Redesigning a nanobody against a Microbacteriaceae glutaminase

Target glutaminase: MRLDELVADAAARLDAAGVPDEALAELRPERRLGPLTRPAKFVPVGRAWRLGDLLVTRDGELLATGSVVRAVVPKDFSANKSPAEEHRRNLQRAAARGPFATGESVNYDFRPALGHTVVEHDGTVTLRLAYAEVALEAYLADRVRFAIAPGPD

Starting nanobody: QVQLVESGGGLVQAGGSLRLSCAASGFNFEVWRMEWYRQAPGKEREGLASISYSGHGTRYADSVKGRFTISRDNAKNTVYLQMNSLKPEDTAVYYCNVRRYYTRSSFTSYWGQGTQVTVSA

The site centres on the target's strand residues P44 to R47 and E61 to L63, and its loops at R58, D59 and F110 to L114. Numbering runs sequentially along each chain, and every swap is in the binder. All structures and outcomes here are computed, not measured.

1. Problem: Binder I51 grazes target E61, and R100 rests on target V45. Is predicted binding gained or reduced with I51V and R100F? Solution: Reduced. F100 still meets V45, but V51 has no steady contact, and binder Y53 loses target L63. Shortening residue 51 may unsettle CDR2.

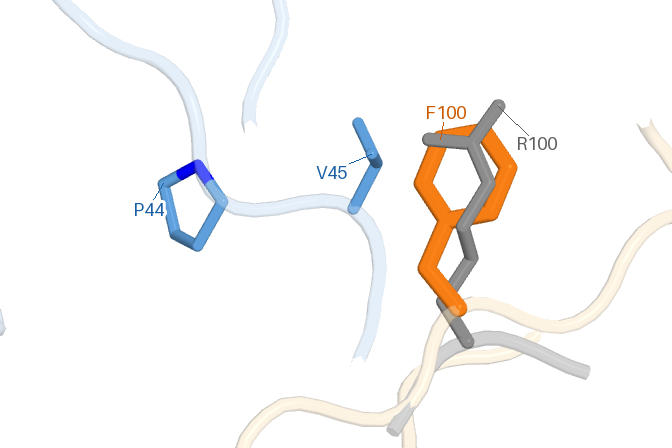
R100F beside target P44 and V45, with the old side chain gray, the new one orange and target residues blue. The close-ups each come from a single predicted structure, whose polar contacts are dashed; the text counts only contacts that most of the models share.

2. Problem: Binder Y53 lies against target E61 to L63 and P112, hydrogen-bonding to the backbone at L62, A113 and L114. Binder Y102 rests on target P44. Y53M with Y102D: keep or toss? Solution: Toss; predicted binding worsens greatly, and no reliable pose emerges. Methionine lacks tyrosine's ring and hydroxyl, while aspartate probably suits a nonpolar proline poorly.

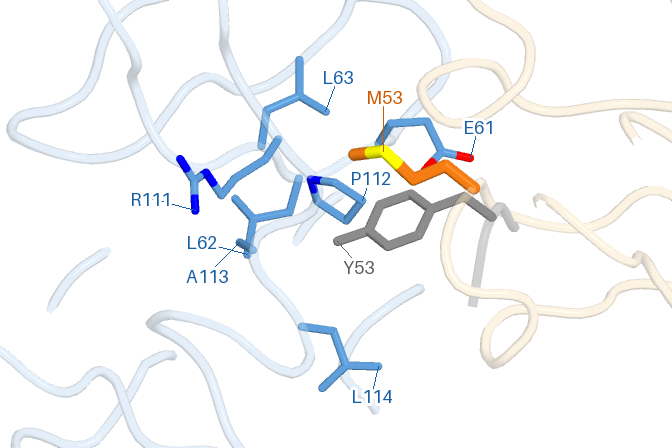
Y53M with target E61 to L63 and R111 to L114.

3. Problem: Binder S54 brushes target L114. Binder R104 hydrogen-bonds to the backbone of target G18 and V19, close to the like-charged target R58. What's the verdict on S54W and R104K? Solution: Indifferent: no real predicted change, so the starting design stays. W54 lies against target L3, D4 and L114, while K104 only skims target D21 and R58. Added packing may offset lost hydrogen bonds.

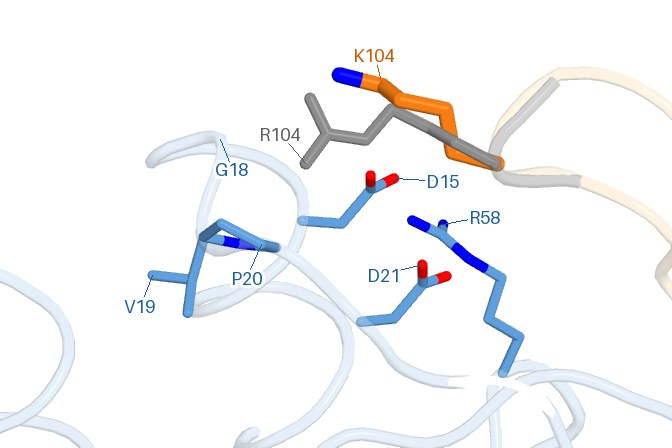
R104K with target G18, V19, D21 and R58.

4. Problem: Binder S52 and S54 lightly touch target E61 and L114, respectively. A colleague asks how S52R with S54Y compares with the current lead. Your opinion? Solution: It is predicted to bind far more poorly, with no dependable placement. Since the larger tryptophan was tolerated at 54, crowding by R52 is the likelier cause.

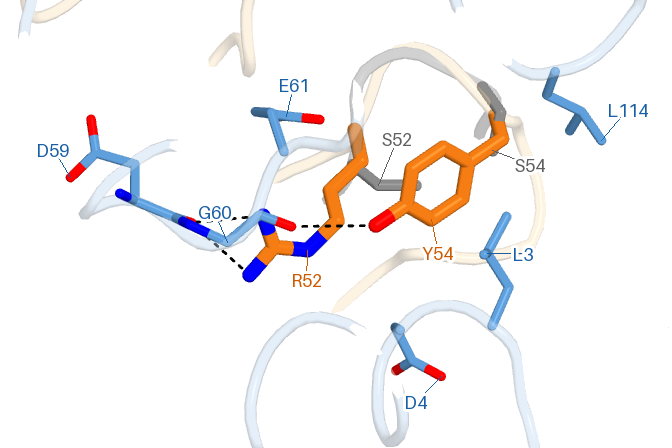
S52R and S54Y with target D4, E61 and L114.

5. Problem: Binder S52 sits near target E61, and R104 reaches target G18, V19 and R58. Is the effect of S52L and R104S on predicted affinity positive, negative or null? Solution: Negative. L52 presses on target D4 and E61, and the S104 backbone bonds to R58. However, binder R33 loses its salt bridge to E61, and binder W32 leaves target L24 and F110. Leucine beside two acids may disturb that polar patch.

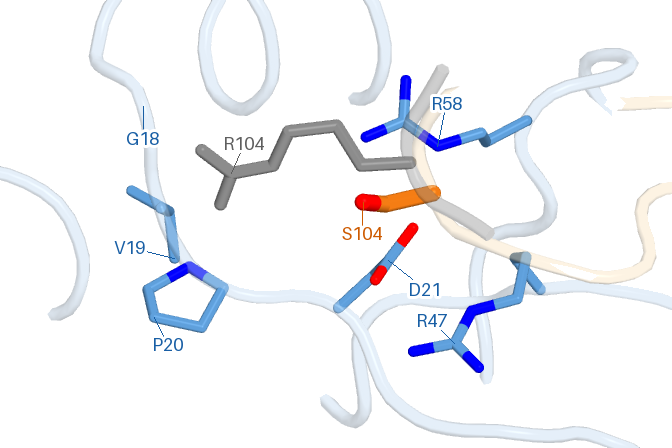
R104S with target G18, V19 and R58.

6. Problem: Binder R100 contacts target V45, and T103 grazes target R47. Is predicted binding gained or reduced with R100Y and T103W? Solution: Greatly reduced, and the pose is uncertain. Two large rings may be more than CDR3 can accommodate here.

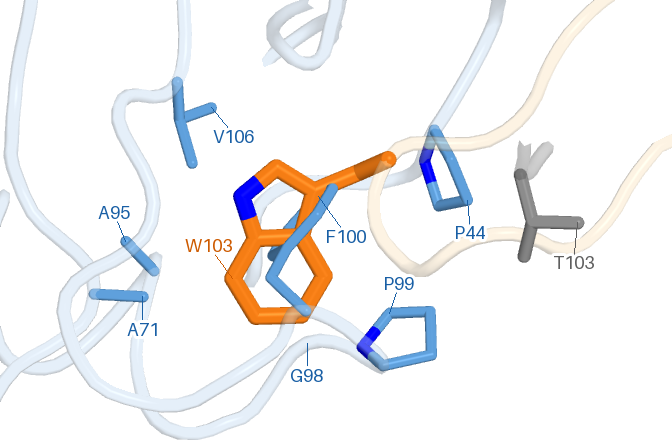
T103W laid onto the earlier design's pose, with target P44, P99 and F100.

7. Problem: Binder E30 brushes target P112, and R100 leans on target V45. E30D with R100K: keep or toss? Solution: Toss; predicted binding falls sharply, without a trustworthy pose. Both swaps preserve charge, and the old contacts do not explain so large a loss.

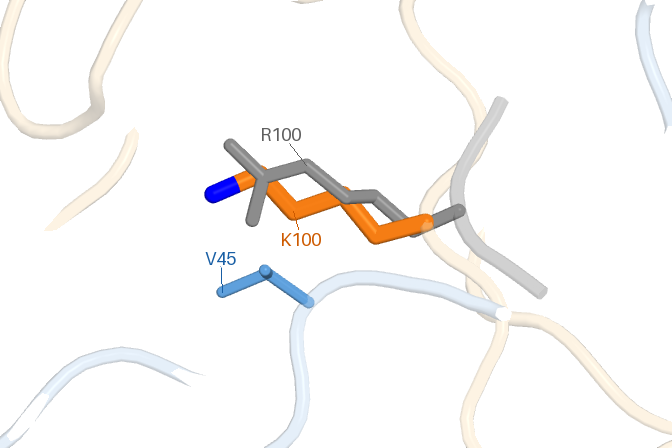
R100K beside target V45.

8. Problem: Binder V31 rests on target L63 and P112, and T103 skims target R47. What's the verdict on V31L and T103S? Solution: Favorable: stronger predicted binding, making this the current lead. L31 lies along target F110, R111 and P112, S103 brushes target R47 and R58, and binder N28 gains a hydrogen bond to target E26. Leucine's reach plausibly suits this largely nonpolar loop, though either swap could contribute.

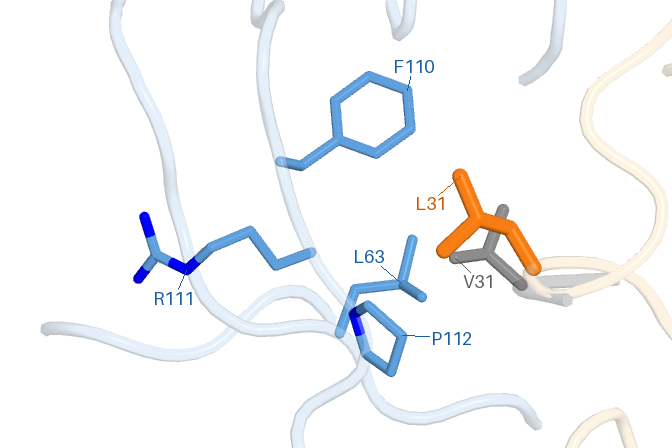
V31L with target L63 and F110 to P112.

9. Problem: Binder E30 now has no steady contact. Binder Y101 pairs backbones with target G46 and lies against target R47, R58 and D59. How would you tell a colleague that E30I with Y101L compares with the current lead? Solution: Predicted binding is much weaker, with no settled pose. Leucine may be a poor substitute for a flat, polar-tipped ring among charged residues, though E30I could also matter.

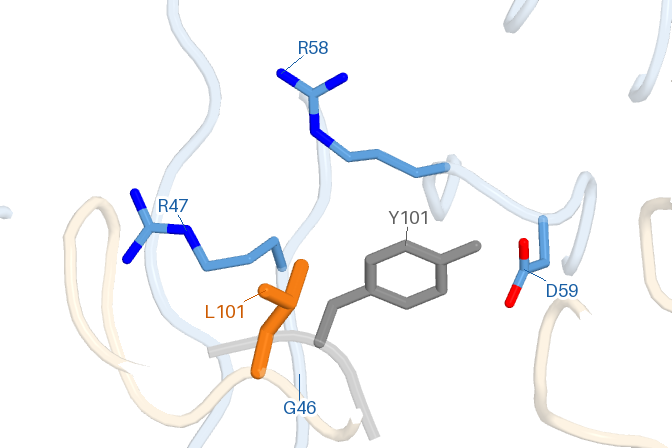
Y101L with target G46, R47, R58 and D59.

10. Problem: Binder N28 hydrogen-bonds to target E26, and L31 covers target F110 to P112. Is the predicted effect of N28T and L31V positive, negative or null? Solution: Negative. T28 keeps the bond, but V31 trades F110 for target L63, and binder R33 loses a salt bridge to target D4. This supports leucine at 31 without isolating it.

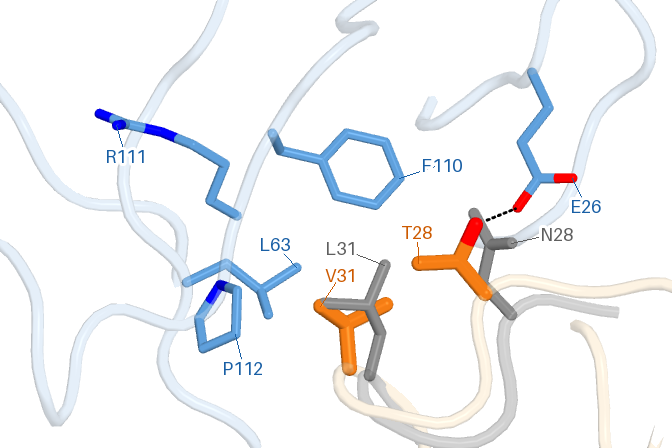
L31V and N28T with target E26, L63 and F110 to P112.

11. Problem: Binder Y102 rests on target P44. Binder R104 now lies against target R58 and bonds to it through its own backbone. Is predicted binding gained or reduced with Y102L and R104G? Solution: Gained, and both swaps join the current lead. L102 covers target P44 and V45, G104 keeps the backbone bond, and binder Y101 now pairs backbones with target R47. Better nonpolar fit, removal of a positive charge beside R58, or both may be responsible.

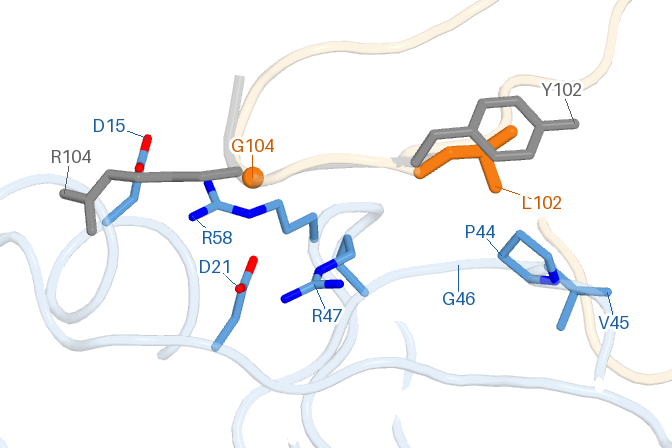
R104G and Y102L with target P44, V45, R47 and R58.

12. Problem: Binder I51 grazes target E61, while R99 has no steady contact. I51N with R99F: keep or toss? Solution: Toss; predicted binding worsens greatly, and no pose is convincing. Interface contacts offer little explanation, but these residues may support the binder's own loops.

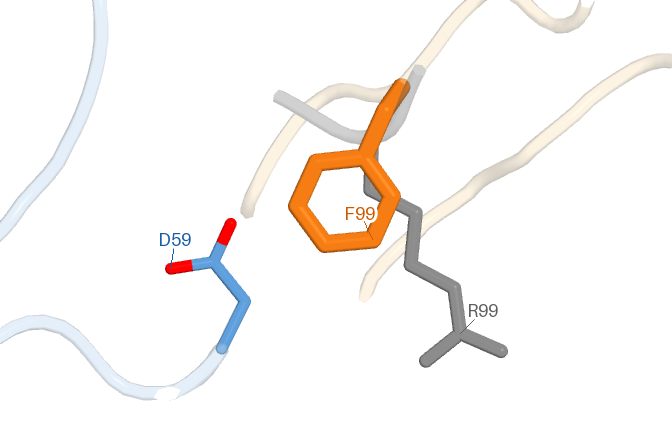
R99F near target D59.

13. Problem: Binder E30 skims target P112, and L102 covers target P44 and V45. What's the verdict on E30L and L102V? Solution: Unfavorable: far weaker predicted binding, with no reliable placement. Valine may be too short here. Yet every variant replacing E30 has fared this badly, so the loss could lie there.

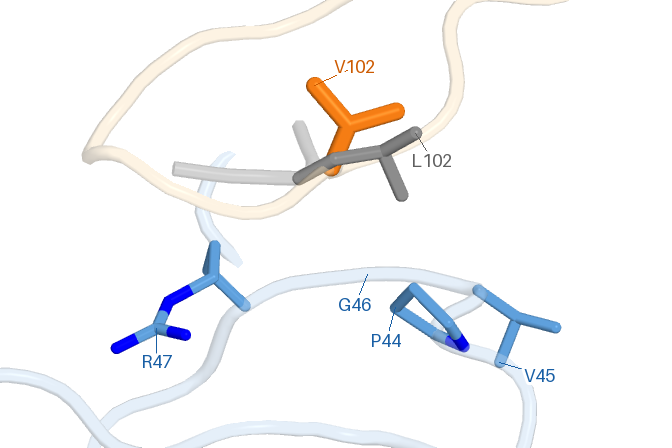
L102V laid onto the earlier design's pose, with target P44 to R47.

14. Problem: Binder L31 contacts target F110 to P112, and Y101 lies against target R47, R58 and D59. A colleague wants your opinion: how does L31V with Y101F compare with the current lead? Solution: It is predicted to bind far more poorly, and its pose is unresolved. Earlier designs held a pose with V31, so suspicion falls on losing the Y101 hydroxyl amid charged neighbours.

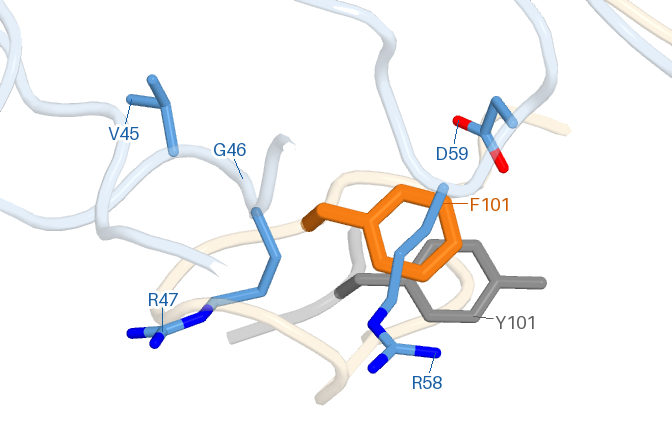
Y101F laid onto the earlier design's pose, with target R47, R58 and D59.

15. Problem: Binder S52 brushes target D4 and E61, and Y53 sits between target E61 to L63 and P112 to L114. Is the predicted effect of S52Q and Y53R positive, negative or null? Solution: Strongly negative, with no credible pose. Arginine probably cannot reproduce tyrosine's fit, and glutamine may crowd position 52.

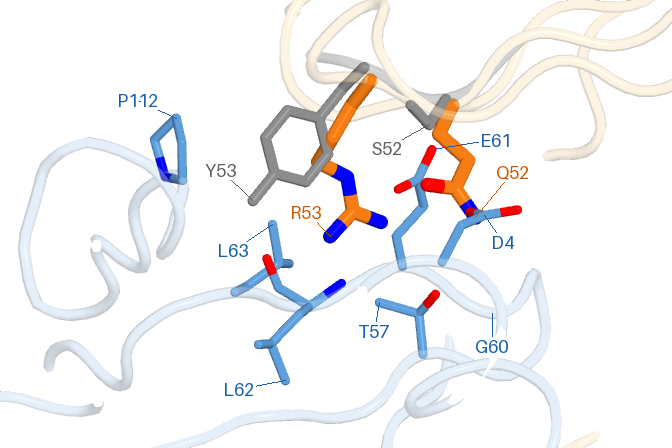
Y53R and S52Q laid onto the earlier design's pose, with target D4, E61 to L63 and P112.

The best design is variant 11, carrying V31L, Y102L, T103S and R104G. It is predicted to bind far better than the start, with moderate confidence in its interface.

Final nanobody: QVQLVESGGGLVQAGGSLRLSCAASGFNFELWRMEWYRQAPGKEREGLASISYSGHGTRYADSVKGRFTISRDNAKNTVYLQMNSLKPEDTAVYYCNVRRYLSGSSFTSYWGQGTQVTVSA

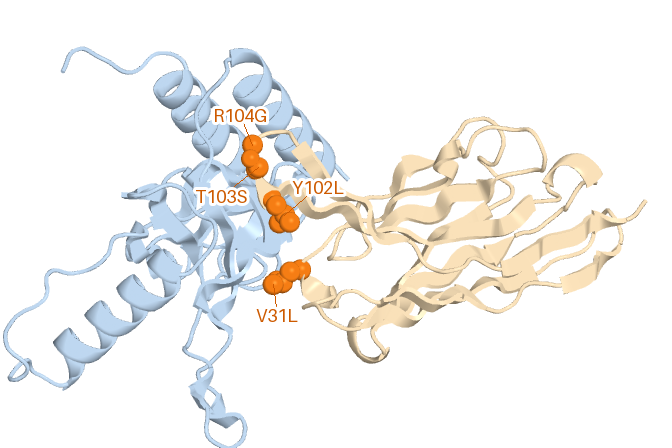
The final complex, with the target pale blue, the binder pale orange and side chains that differ from the start as orange spheres.

What does this target want? The predictions favor tyrosine at binder 53, bonding to the target's backbone at L62, A113 and L114, and tyrosine at binder 101, against target R47, R58 and D59. They favor leucine at 31 for target F110 to P112, and leucine at 102 for target P44 and V45. Binder W32 and R100 also cover target V45. Binder R33 and R59 supply positive charge for target D4, with R33 also bridging to target E61, and binder N28 bonds to target E26. Small residues suit 103 and 104 in the best design, where a backbone bond is enough to reach target R58.

The predictions discourage enlarging binder S52 or replacing E30, I51, Y53, R100 or Y101, and caution against disturbing R99. Because the swaps came in pairs, each single-position preference remains an inference.